# Design review: a minibinder for pyridoxamine 5'-phosphate oxidase

The target is pyridoxamine 5'-phosphate oxidase from Actinomycetes, possibly one domain of it.

Target sequence: MRPDMTAFSETQRQEFLADLHVGVLSVAAGDRPPASVPIWYGYTPGGNILISTGASSRKARLIEQAGAVSLVVQREEPPYQYVVVEGTVVDTTTPTPLNVREDIAIRYLGEDGGRAFVKSLEGQQSVLFTIRPDRWITADFSGEL

Starting binder sequence: MELEVSREKEDDKVIILRYKDKNGEVKEVKIENPDGDLTEEEIQDIIDELIEVYIAKDIVKIR

The two are predicted to dock like this:
Amino acid sequence: MRPDMTAFSETQRQEFLADLHVGVLSVAAGDRPPASVPIWYGYTPGGNILISTGASSRKARLIEQAGAVSLVVQREEPPYQYVVVEGTVVDTTTPTPLNVREDIAIRYLGEDGGRAFVKSLEGQQSVLFTIRPDRWITADFSGEL
Amino acid sequence: MELEVSREKEDDKVIILRYKDKNGEVKEVKIENPDGDLTEEEIQDIIDELIEVYIAKDIVKIR
């Protein structure tokens, strides 16, 4: 069944992505099905998507090879809403700058928790991908469901 | 507060993530690879995701 589609406005989709979600990141994996992982991300409306992850991880290699990703965020309770962003990697920085690691962690854990968490990650080499949103696919069922 | 990842035995298909929680208690999470078909990079994916998405809240006090 296809819902009665009301797409988000530009402002609404940006605000939804900026709201707190654990996203699902997908990236091309050659002959294998796309890699898909739950992930933290950073985002402010109008900006780029920031992904910090392990430099030796499979996802990092695939993101670097593909130069593009898809990110899905959703509500899992009524009213159902989701946003998909297809984006291009426009910058890669190794390691992830400390302030960026902290900003992302603070988003999910709060200021004190986020700073403490980043401090606990001694010895892990990270990479930061900066991803420009190119295309948005959105659904807002709040009038329907 | 300390986070430590150790391999109990790589050829034994079990990886132990050991960490000290916000109360100083040592906890263990086992990552099992029973078919032995996960690559090192895929294991690093799982470790990254486990740390970030799931155990971060247990390492720090969330207000």
């Amino acid at each position: 069944m296809r819902p009665d589609m009301t797409a988000f406005s530009e402002t609404q989709r940006q605000e939804f992505l900026a709201d707190l979600h654990v996203g699902v990141l997908s990236v091309a994996a050659g002959d294998r099905p796309p890699a898909s992982v739950p992930i933290w991300y950073g985002y402010t409306p109008g900006g780029n998507i920031l992904i910090s992850t392990g430099a030796s991880s499979r996802k990092a290699r695939l993101i670097e090879q593909a130069g593009a990703v898809s990110l899905v965020v959703q509500r899992e309770e009524p009213p159902y809403q989701y946003v998909v962003v297809e984006g291009t990697v426009v910058d890669t920085t190794t390691p992830t700058p400390l302030n960026v690691r902290e900003d992302i962690a603070i988003r999910y854990l709060g200021e004190d928790g986020g700073r403490a968490f980043v401090k606990s990650l001694e010895g892990q080499q990270s990479v930061l991908f900066t991803i420009r949103p190119d295309r948005w696919i959105t659904a807002d069922f709040s009038g329907e469901l | 507060m300390e986070l430590e990842v150790s391999r109990e035995k790589e050829d034994d298909k079990v990886i132990i993530l050991r960490y000290k929680d916000k109360n100083g208690e040592v906890k263990e999470v086992k990552i099992e690879n029973p078919d032995g078909d996960l690559t090192e990079e895929e294991i690093q994916d799982i470790i990254d995701e486990l740390i970030e998405v799931y155990i971060a809240k247990d390492i720090v006090k969330i207000r």

All structures and binding changes here are computed predictions, not laboratory measurements.

## Candidate 1

With binder edits Glu41→Asp, Asp48→Ser, Glu52→Trp and Val60→Ile, the predicted interaction is greatly weakened, and the starting design remains the baseline. The candidate cannot be placed reliably, so its contacts are unknown. In the baseline's helix, Glu41 forms a salt bridge with target Arg61 and Asp48 forms one with target Lys59. Aspartate may fall short of the first, and serine lacks the charge for the second.

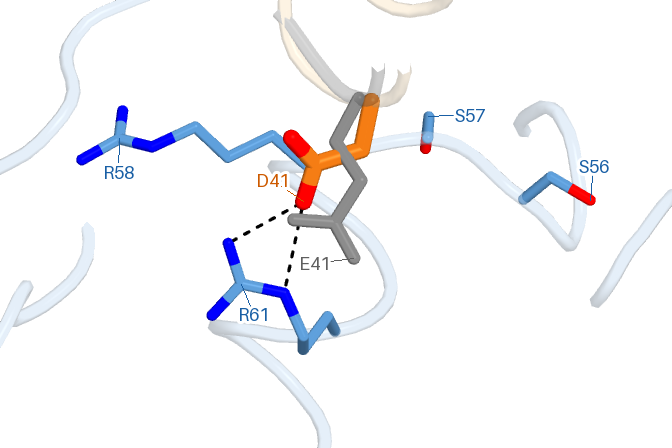
Binder Glu41→Asp near target Ser57, Arg58 and Arg61, with the old side chain gray, the new one orange and target residues blue. Only one of the repeated predictions is pictured each time, with dashes for its possible hydrogen bonds; the text counts only contacts that most of the models share.

## Candidate 2

Glu41→Pro, Glu42→Arg, Glu49→Gln and Glu52→Met probably leave the binder holding the target far less tightly, and no dependable binding mode is predicted. Four helix acids disappear together. Binder Glu42 pairs with target Arg32 and lies against target Arg58, so an arginine there would plausibly be repelled.

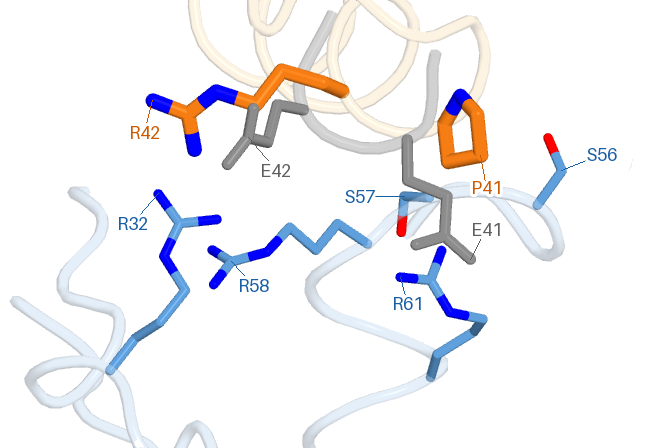
Binder Glu41→Pro and Glu42→Arg near target Arg32, Arg58 and Arg61.

## Candidate 3

For Glu41→Ile, Glu42→Tyr, Val53→Ala and Ala56→Val, the computed verdict is a severely impaired binder, with its position unresolved. The first two edits remove the acids that pair with target Arg61 and Arg32. Further along the helix, binder Ala56 nestles against target Trp40, Leu109 and Phe117, where a branched valine may not fit.

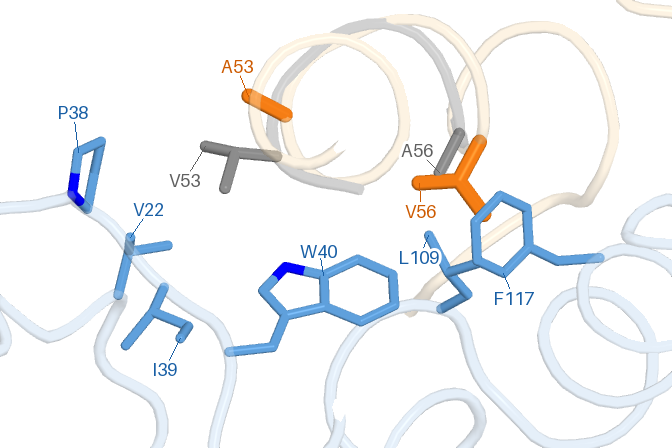
Binder Ala56→Val and Val53→Ala, laid onto the baseline pose, near target Val22, Trp40, Leu109 and Phe117.

## Candidate 4

The Leu3→Ala, Glu41→Asp, Glu52→Arg and Ala56→Phe form is predicted to grip the target much less tightly, and its docking is uncertain. Binder Leu3, on the first strand, only grazes the target. Likelier problems are the bulky ring at binder position 56 and the loss of binder Glu52, which hydrogen-bonds to the backbone of target Trp40. Arginine's side chain cannot accept such a bond.

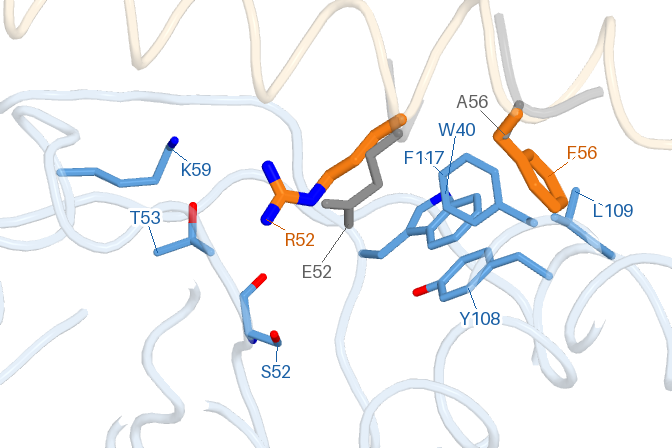
Binder Glu52→Arg and Ala56→Phe, laid onto the baseline pose, near target Trp40, Leu109 and Phe117.

## Candidate 5

Against the baseline, Leu3→Thr, Asp45→Asn, Ile51→Ala and Val60→Ile give far weaker predicted binding, without a trustworthy complex. Binder Asp45 hydrogen-bonds to the backbone of target Arg58 and Lys59 and forms a salt bridge with that lysine. Asparagine keeps the shape but loses the charge. Alanine also removes most of the side chain with which binder Ile51 meets target Phe117.

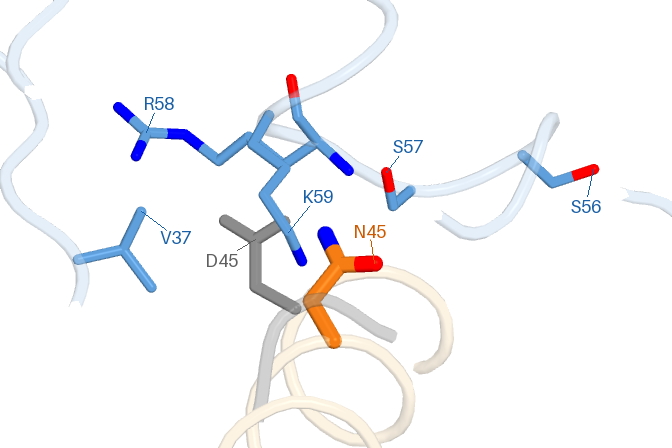
Binder Asp45→Asn near target Ser57, Arg58 and Lys59.

## Candidate 6

Predicted affinity for the Asp48→Ser, Glu49→Val, Glu52→Ser and Ala56→Lys variant drops sharply, and no clear pose emerges. Besides its salt bridge, binder Asp48 hydrogen-bonds to target Thr53 and the backbone of target Gly54. Serines at binder positions 48 and 52 are probably too short to maintain the polar network, while the lysine brings a charge to a hydrophobic patch.

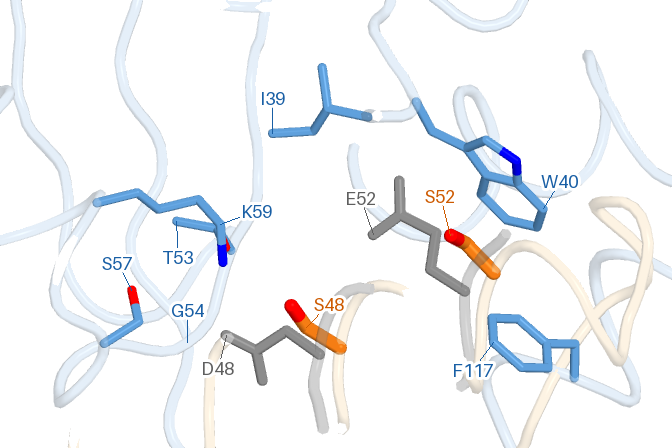
Binder Glu52→Ser and Asp48→Ser, laid onto the baseline pose, near target Trp40, Thr53, Gly54 and Lys59.

## Candidate 7

In the Glu52→Lys and Val53→Ala variant, the modelled interaction is much weaker and the binder's placement is doubtful. Lysine cannot stand in for the carboxylate that binds the backbone of target Trp40, and alanine offers less surface to target Val22. Either edit could be responsible, but changing just these mid-helix neighbors is enough.

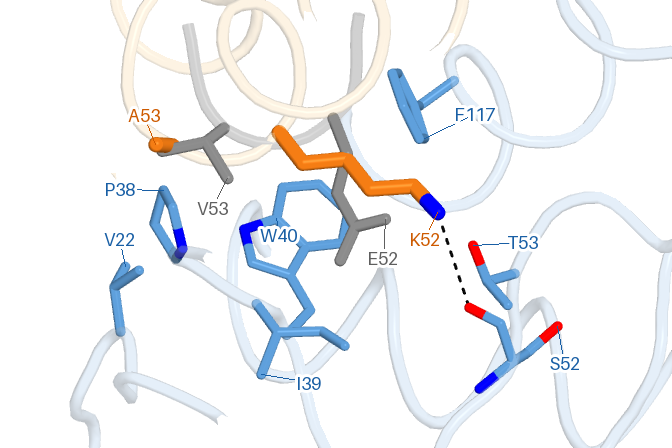
Binder Glu52→Lys and Val53→Ala near target Val22, Ile39 and Trp40.

## Candidate 8

Asp37→Asn and Ile62→Val are expected to leave the binder holding the target more tightly, and both carry forward as the new baseline. Binder loop position 37 has no lasting target contact with either residue. Near the binder's C-terminus, Val62 rests against target Leu109 as isoleucine did. The contacts do not explain the gain.

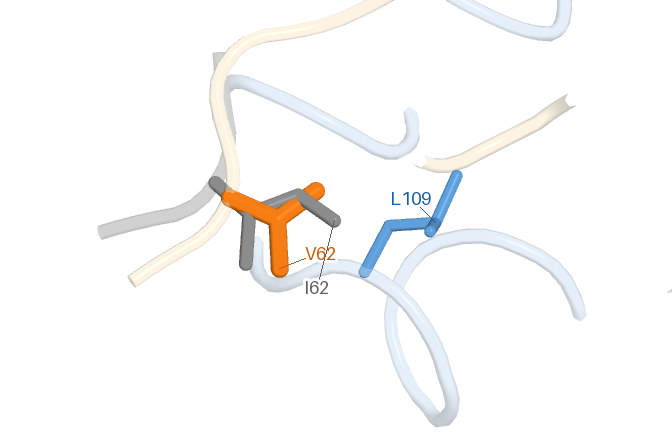
Binder Ile62→Val beside target Leu109.

## Candidate 9

For Gln44→Asp, Val53→Ala, Lys61→Ile and the reversion Val62→Ile, the predicted verdict is a badly impaired binder with no settled position. Binder Gln44 lies along target Ser56 and Ser57, which a shorter aspartate may cover poorly, whereas binder Lys61 merely brushes target Gly113. Alanine at binder position 53 again accompanies a large loss, though never on its own.

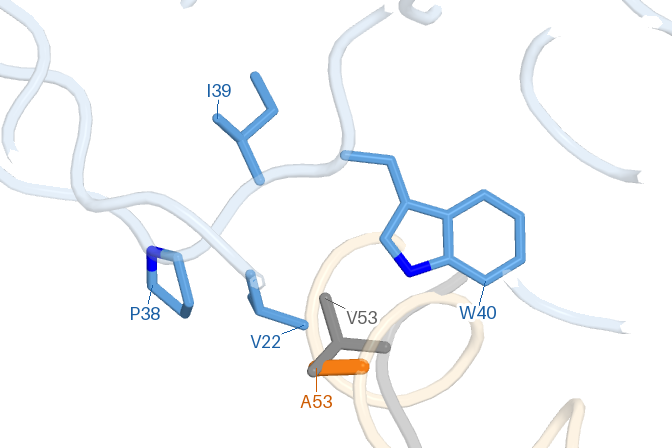
Binder Val53→Ala near target Val22, Pro38 and Ile39.

## Candidate 10

The Met1→Val, Glu42→Tyr, Glu49→Asp and Ile59→Leu form grips far less tightly in the prediction. Binder Tyr42 still lies against target Arg58 but cannot keep the salt bridge to target Arg32, and binder Glu41 loses its backbone hydrogen bond to target Arg58. Binder Asp49 trades contact with target Val37 and Pro38 for a salt bridge to target Lys59. Binder Val1 moves from target Ser120 to Ala116, and binder Leu59 loses touch. The new ion pair evidently does not offset the losses.

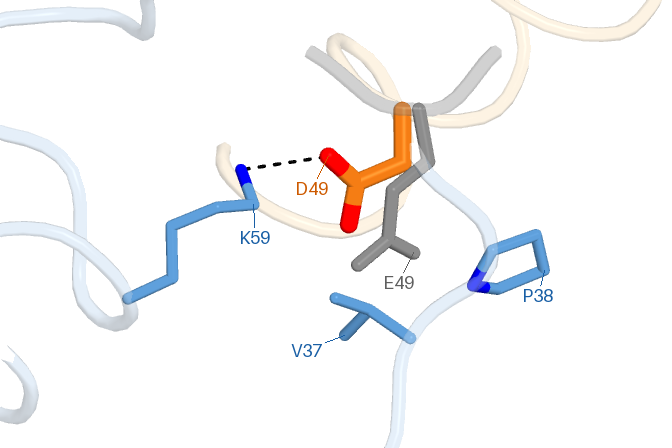
Binder Glu49→Asp near target Val37, Pro38 and Lys59.

## Candidate 11

Compared with the baseline, Tyr54→Ile and Ala56→Tyr are computed to bind much more weakly. Binder Ile54 gives up a faint contact with target Pro38. Binder Tyr56 keeps target Trp40 but exchanges target Leu109 and Phe117 for Val22 and Tyr108. The pose shifts, separating binder Val53 from target Val22 and binder Val60 from target Gly113. The ring probably cannot fit where alanine sits and displaces the helix.

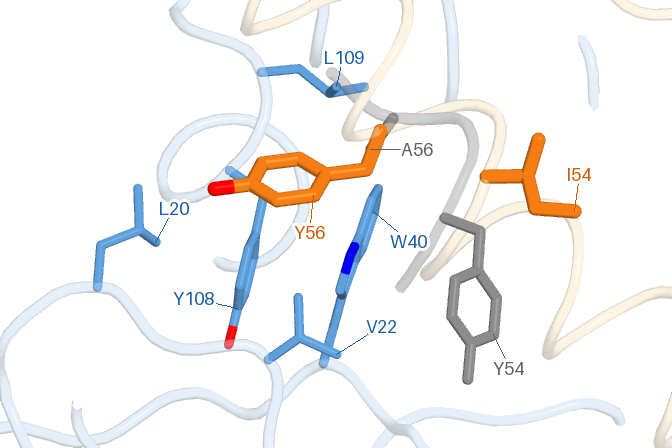
Binder Ala56→Tyr and Tyr54→Ile, with the old binder laid onto the new pose, near target Val22, Trp40, Tyr108 and Leu109.

## Candidate 12

Predicted affinity for Ser6→Phe, Glu49→Asp, Ile51→Phe and Ala56→Ser goes down. Binder position 6 stays off the interface, and binder Phe51 retains target Phe117. Binder Ser56 keeps target Leu109 and Phe117 but loses Trp40. As in candidate 10, binder Asp49 pairs with target Lys59 while binder Glu41 loses its backbone hydrogen bond and binder Gln44 leaves target Ser56. The repetition suggests that Asp49 disturbs the start of the helix.

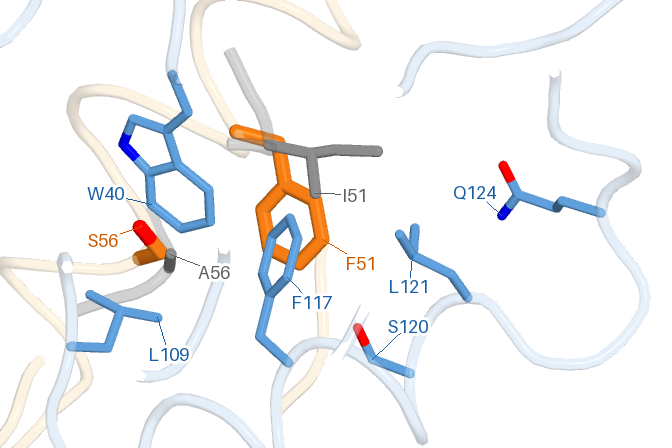
Binder Ala56→Ser and Ile51→Phe near target Trp40, Leu109, Phe117 and Leu121.

## Candidate 13

With Glu42→Leu, Gln44→Asp, Asp45→Arg and Lys57→Ser, the predicted interaction is greatly weakened and no credible complex forms. The acids pairing with target Arg32 and Lys59 both go. Binder Arg45 would also put positive charge against target Arg58 and Lys59, probably a greater cost than losing binder Lys57's light touch on target Leu109.

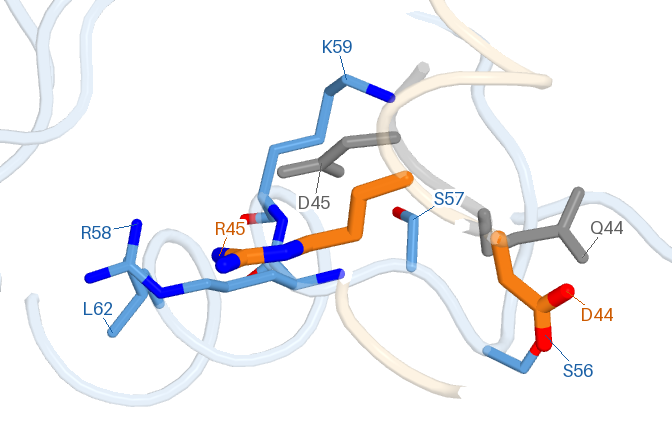
Binder Asp45→Arg and Gln44→Asp, laid onto the baseline pose, near target Ser56, Ser57, Arg58 and Lys59.

## Candidate 14

Val26→Ile, Asn33→Asp, Ile47→Val and Ile55→Leu probably leave the binder binding more tightly, by prediction, and all four join the baseline. These strand, loop and helix positions have no steady contact with the target before or after. Elsewhere, binder Glu52 gains contact with target Phe117 and binder Lys57 settles against target Leu109. The edits may seat the helix better by adjusting the binder's own packing.

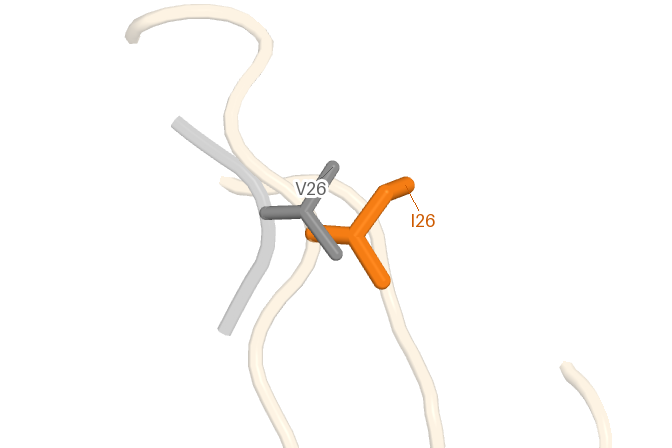
Binder Val26→Ile, with no target residue close enough to draw.

## Candidate 15

For Leu3→Ile, Glu41→Leu, Asp48→Glu and Lys61→Glu, the computed verdict is an impaired binder. Binder Glu48 preserves the aspartate's hydrogen bonds and salt bridge, and binder position 61 still skims target Gly113. Binder Leu41 touches target Arg61 but loses the salt bridge and the backbone bond to target Arg58, while binder Glu42 and Gln44 also lose contacts. Binder Ile3 lets go of target Leu121 and Gln124. These losses are the likelier cause.

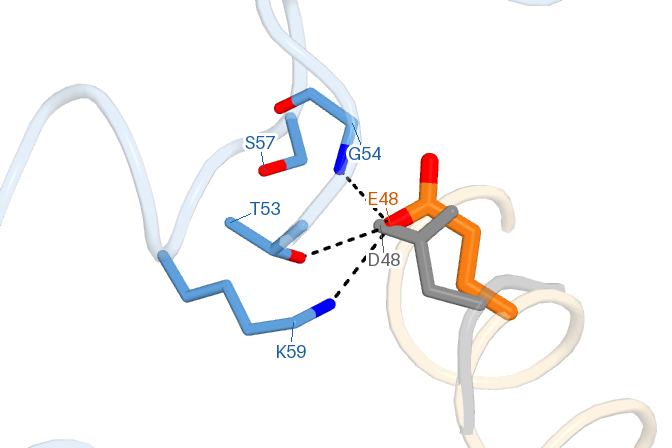
Binder Asp48→Glu near target Thr53, Gly54 and Lys59.

## Candidate 16

The Ser6→Lys, Glu8→Ser, Asp35→Tyr and Tyr54→Arg form is predicted to grip more tightly and becomes the baseline. The first three binder positions remain off the interface, and binder Arg54 grazes target Pro38 as tyrosine did. The contacts offer no explanation. The binder becomes less negative overall while keeping every interface acid.

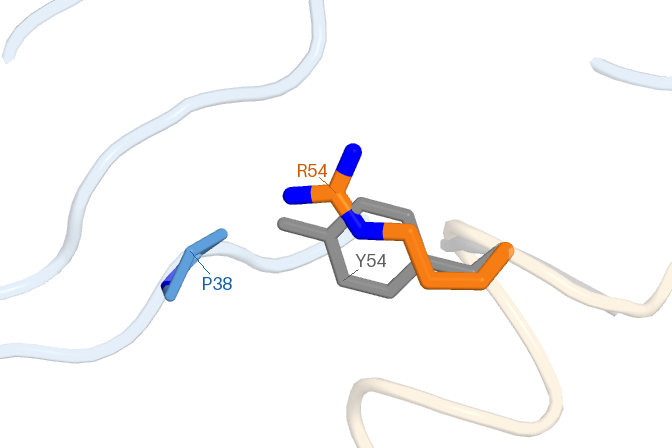
Binder Tyr54→Arg beside target Pro38.

## Candidate 17

Against the baseline, Glu2→Tyr and Arg54→Glu give weaker predicted binding. Binder Tyr2 loses the contact with target Ser120, which binder Met1 picks up, and binder Glu54 no longer reaches target Pro38. Either these peripheral contacts or the charge reversal could matter, and the effects cannot be separated.

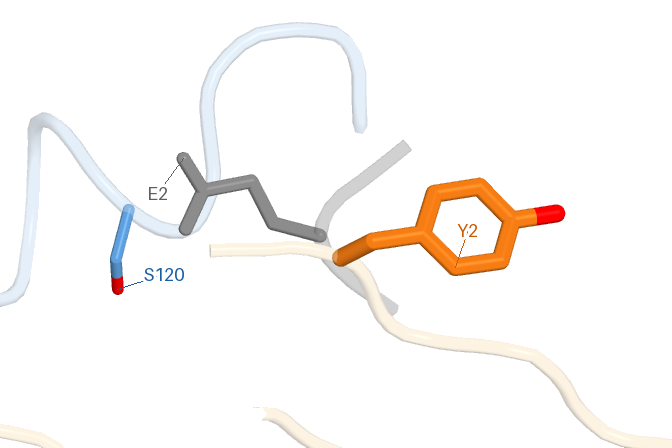
Binder Glu2→Tyr beside target Ser120.

## Candidate 18

Predicted affinity for Glu41→Gln, Glu49→His, Ile51→Phe and Ile59→Leu falls steeply, leaving the pose undetermined. Glutamine matches binder Glu41 in size but cannot form its salt bridge with target Arg61. The other edits reshape side chains that meet target Val37, Pro38, Phe117 and Leu121. Candidate 15 still docks without an acid at binder position 41, so lost charge is probably only part of the cause.

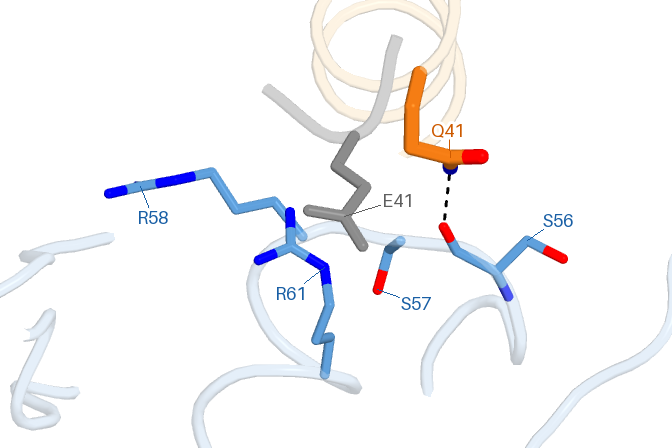
Binder Glu41→Gln near target Ser57, Arg58 and Arg61.

## Candidate 19

In the Glu2→Ala, Glu41→Arg, Asp45→Glu and Ala56→Glu variant, the modelled interaction is far weaker, with no reliable placement. Binder Arg41 would face target Arg58 and Arg61, and binder Glu56 would push a charge into the hydrophobic patch. Binder Glu45 keeps its charge but may be too long for the aspartate's hydrogen bonds to the target backbone.

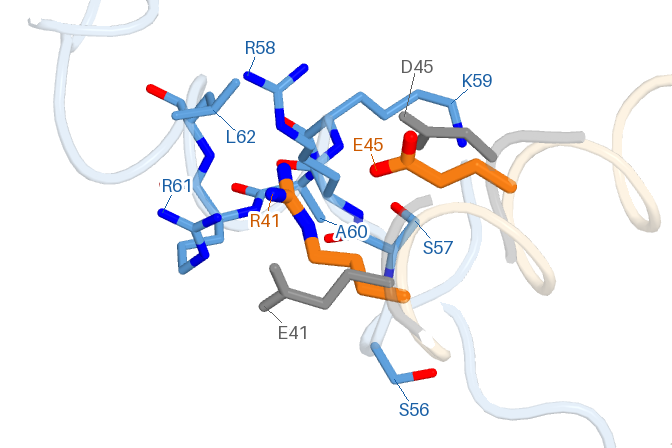
Binder Asp45→Glu and Glu41→Arg, laid onto the baseline pose, near target Arg58, Lys59 and Arg61.

## The resulting design

Candidate 16 is the best overall, combining its own edits with those of candidates 8 and 14. It is predicted to bind far better than the starting design, through a confidently modelled interface.

Final binder sequence: MELEVKRSKEDDKVIILRYKDKNGEIKEVKIEDPYGNLTEEEIQDIVDELIEVRLAKDIVKVR

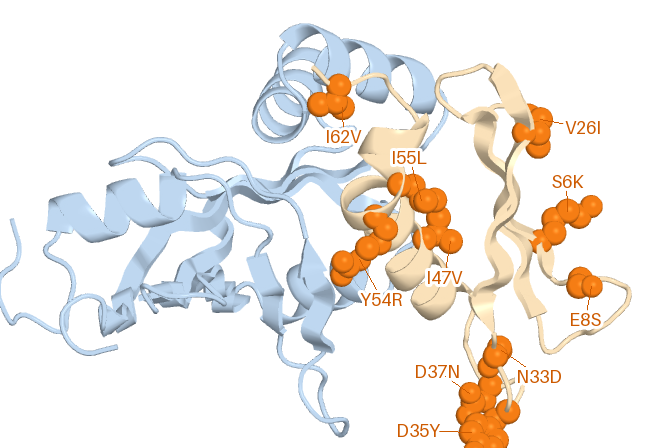
The final complex, with the target pale blue, the binder pale orange and side chains that differ from the start as orange spheres.

## What this target wants

The predictions favor a helix that is acidic at its start and more hydrophobic toward its end. Every candidate combines edits, so preferences at single positions are inferences.

On the acidic stretch, they favor binder Glu41 and Glu42 facing target Arg61 and Arg32, and binder Asp45 and Asp48 around target Lys59, where they also bond to the target backbone. Glutamate can make the same contacts at binder position 48, though without a demonstrated benefit. Binder Gln44 follows target Ser56 and Ser57, binder Glu49 covers target Val37 and Pro38, and binder Glu52 bonds to the backbone of target Trp40.

On the hydrophobic stretch, they favor compact aliphatic side chains. Binder Ala56 fits against target Trp40, Leu109 and Phe117, and every candidate that replaces it fares worse. Binder Val53 meets target Val22 and Ile39, binder Ile51, Ile59 and Val60 gather around target Phe117, and binder Val62 covers target Leu109.

The predictions argue against neutralizing or reversing the interface acids, enlarging binder Ala56, trimming binder Val53 or shortening binder Glu49 to gain a salt bridge. The gains all come from candidates that keep the main contacts and edit the rim or positions away from the target.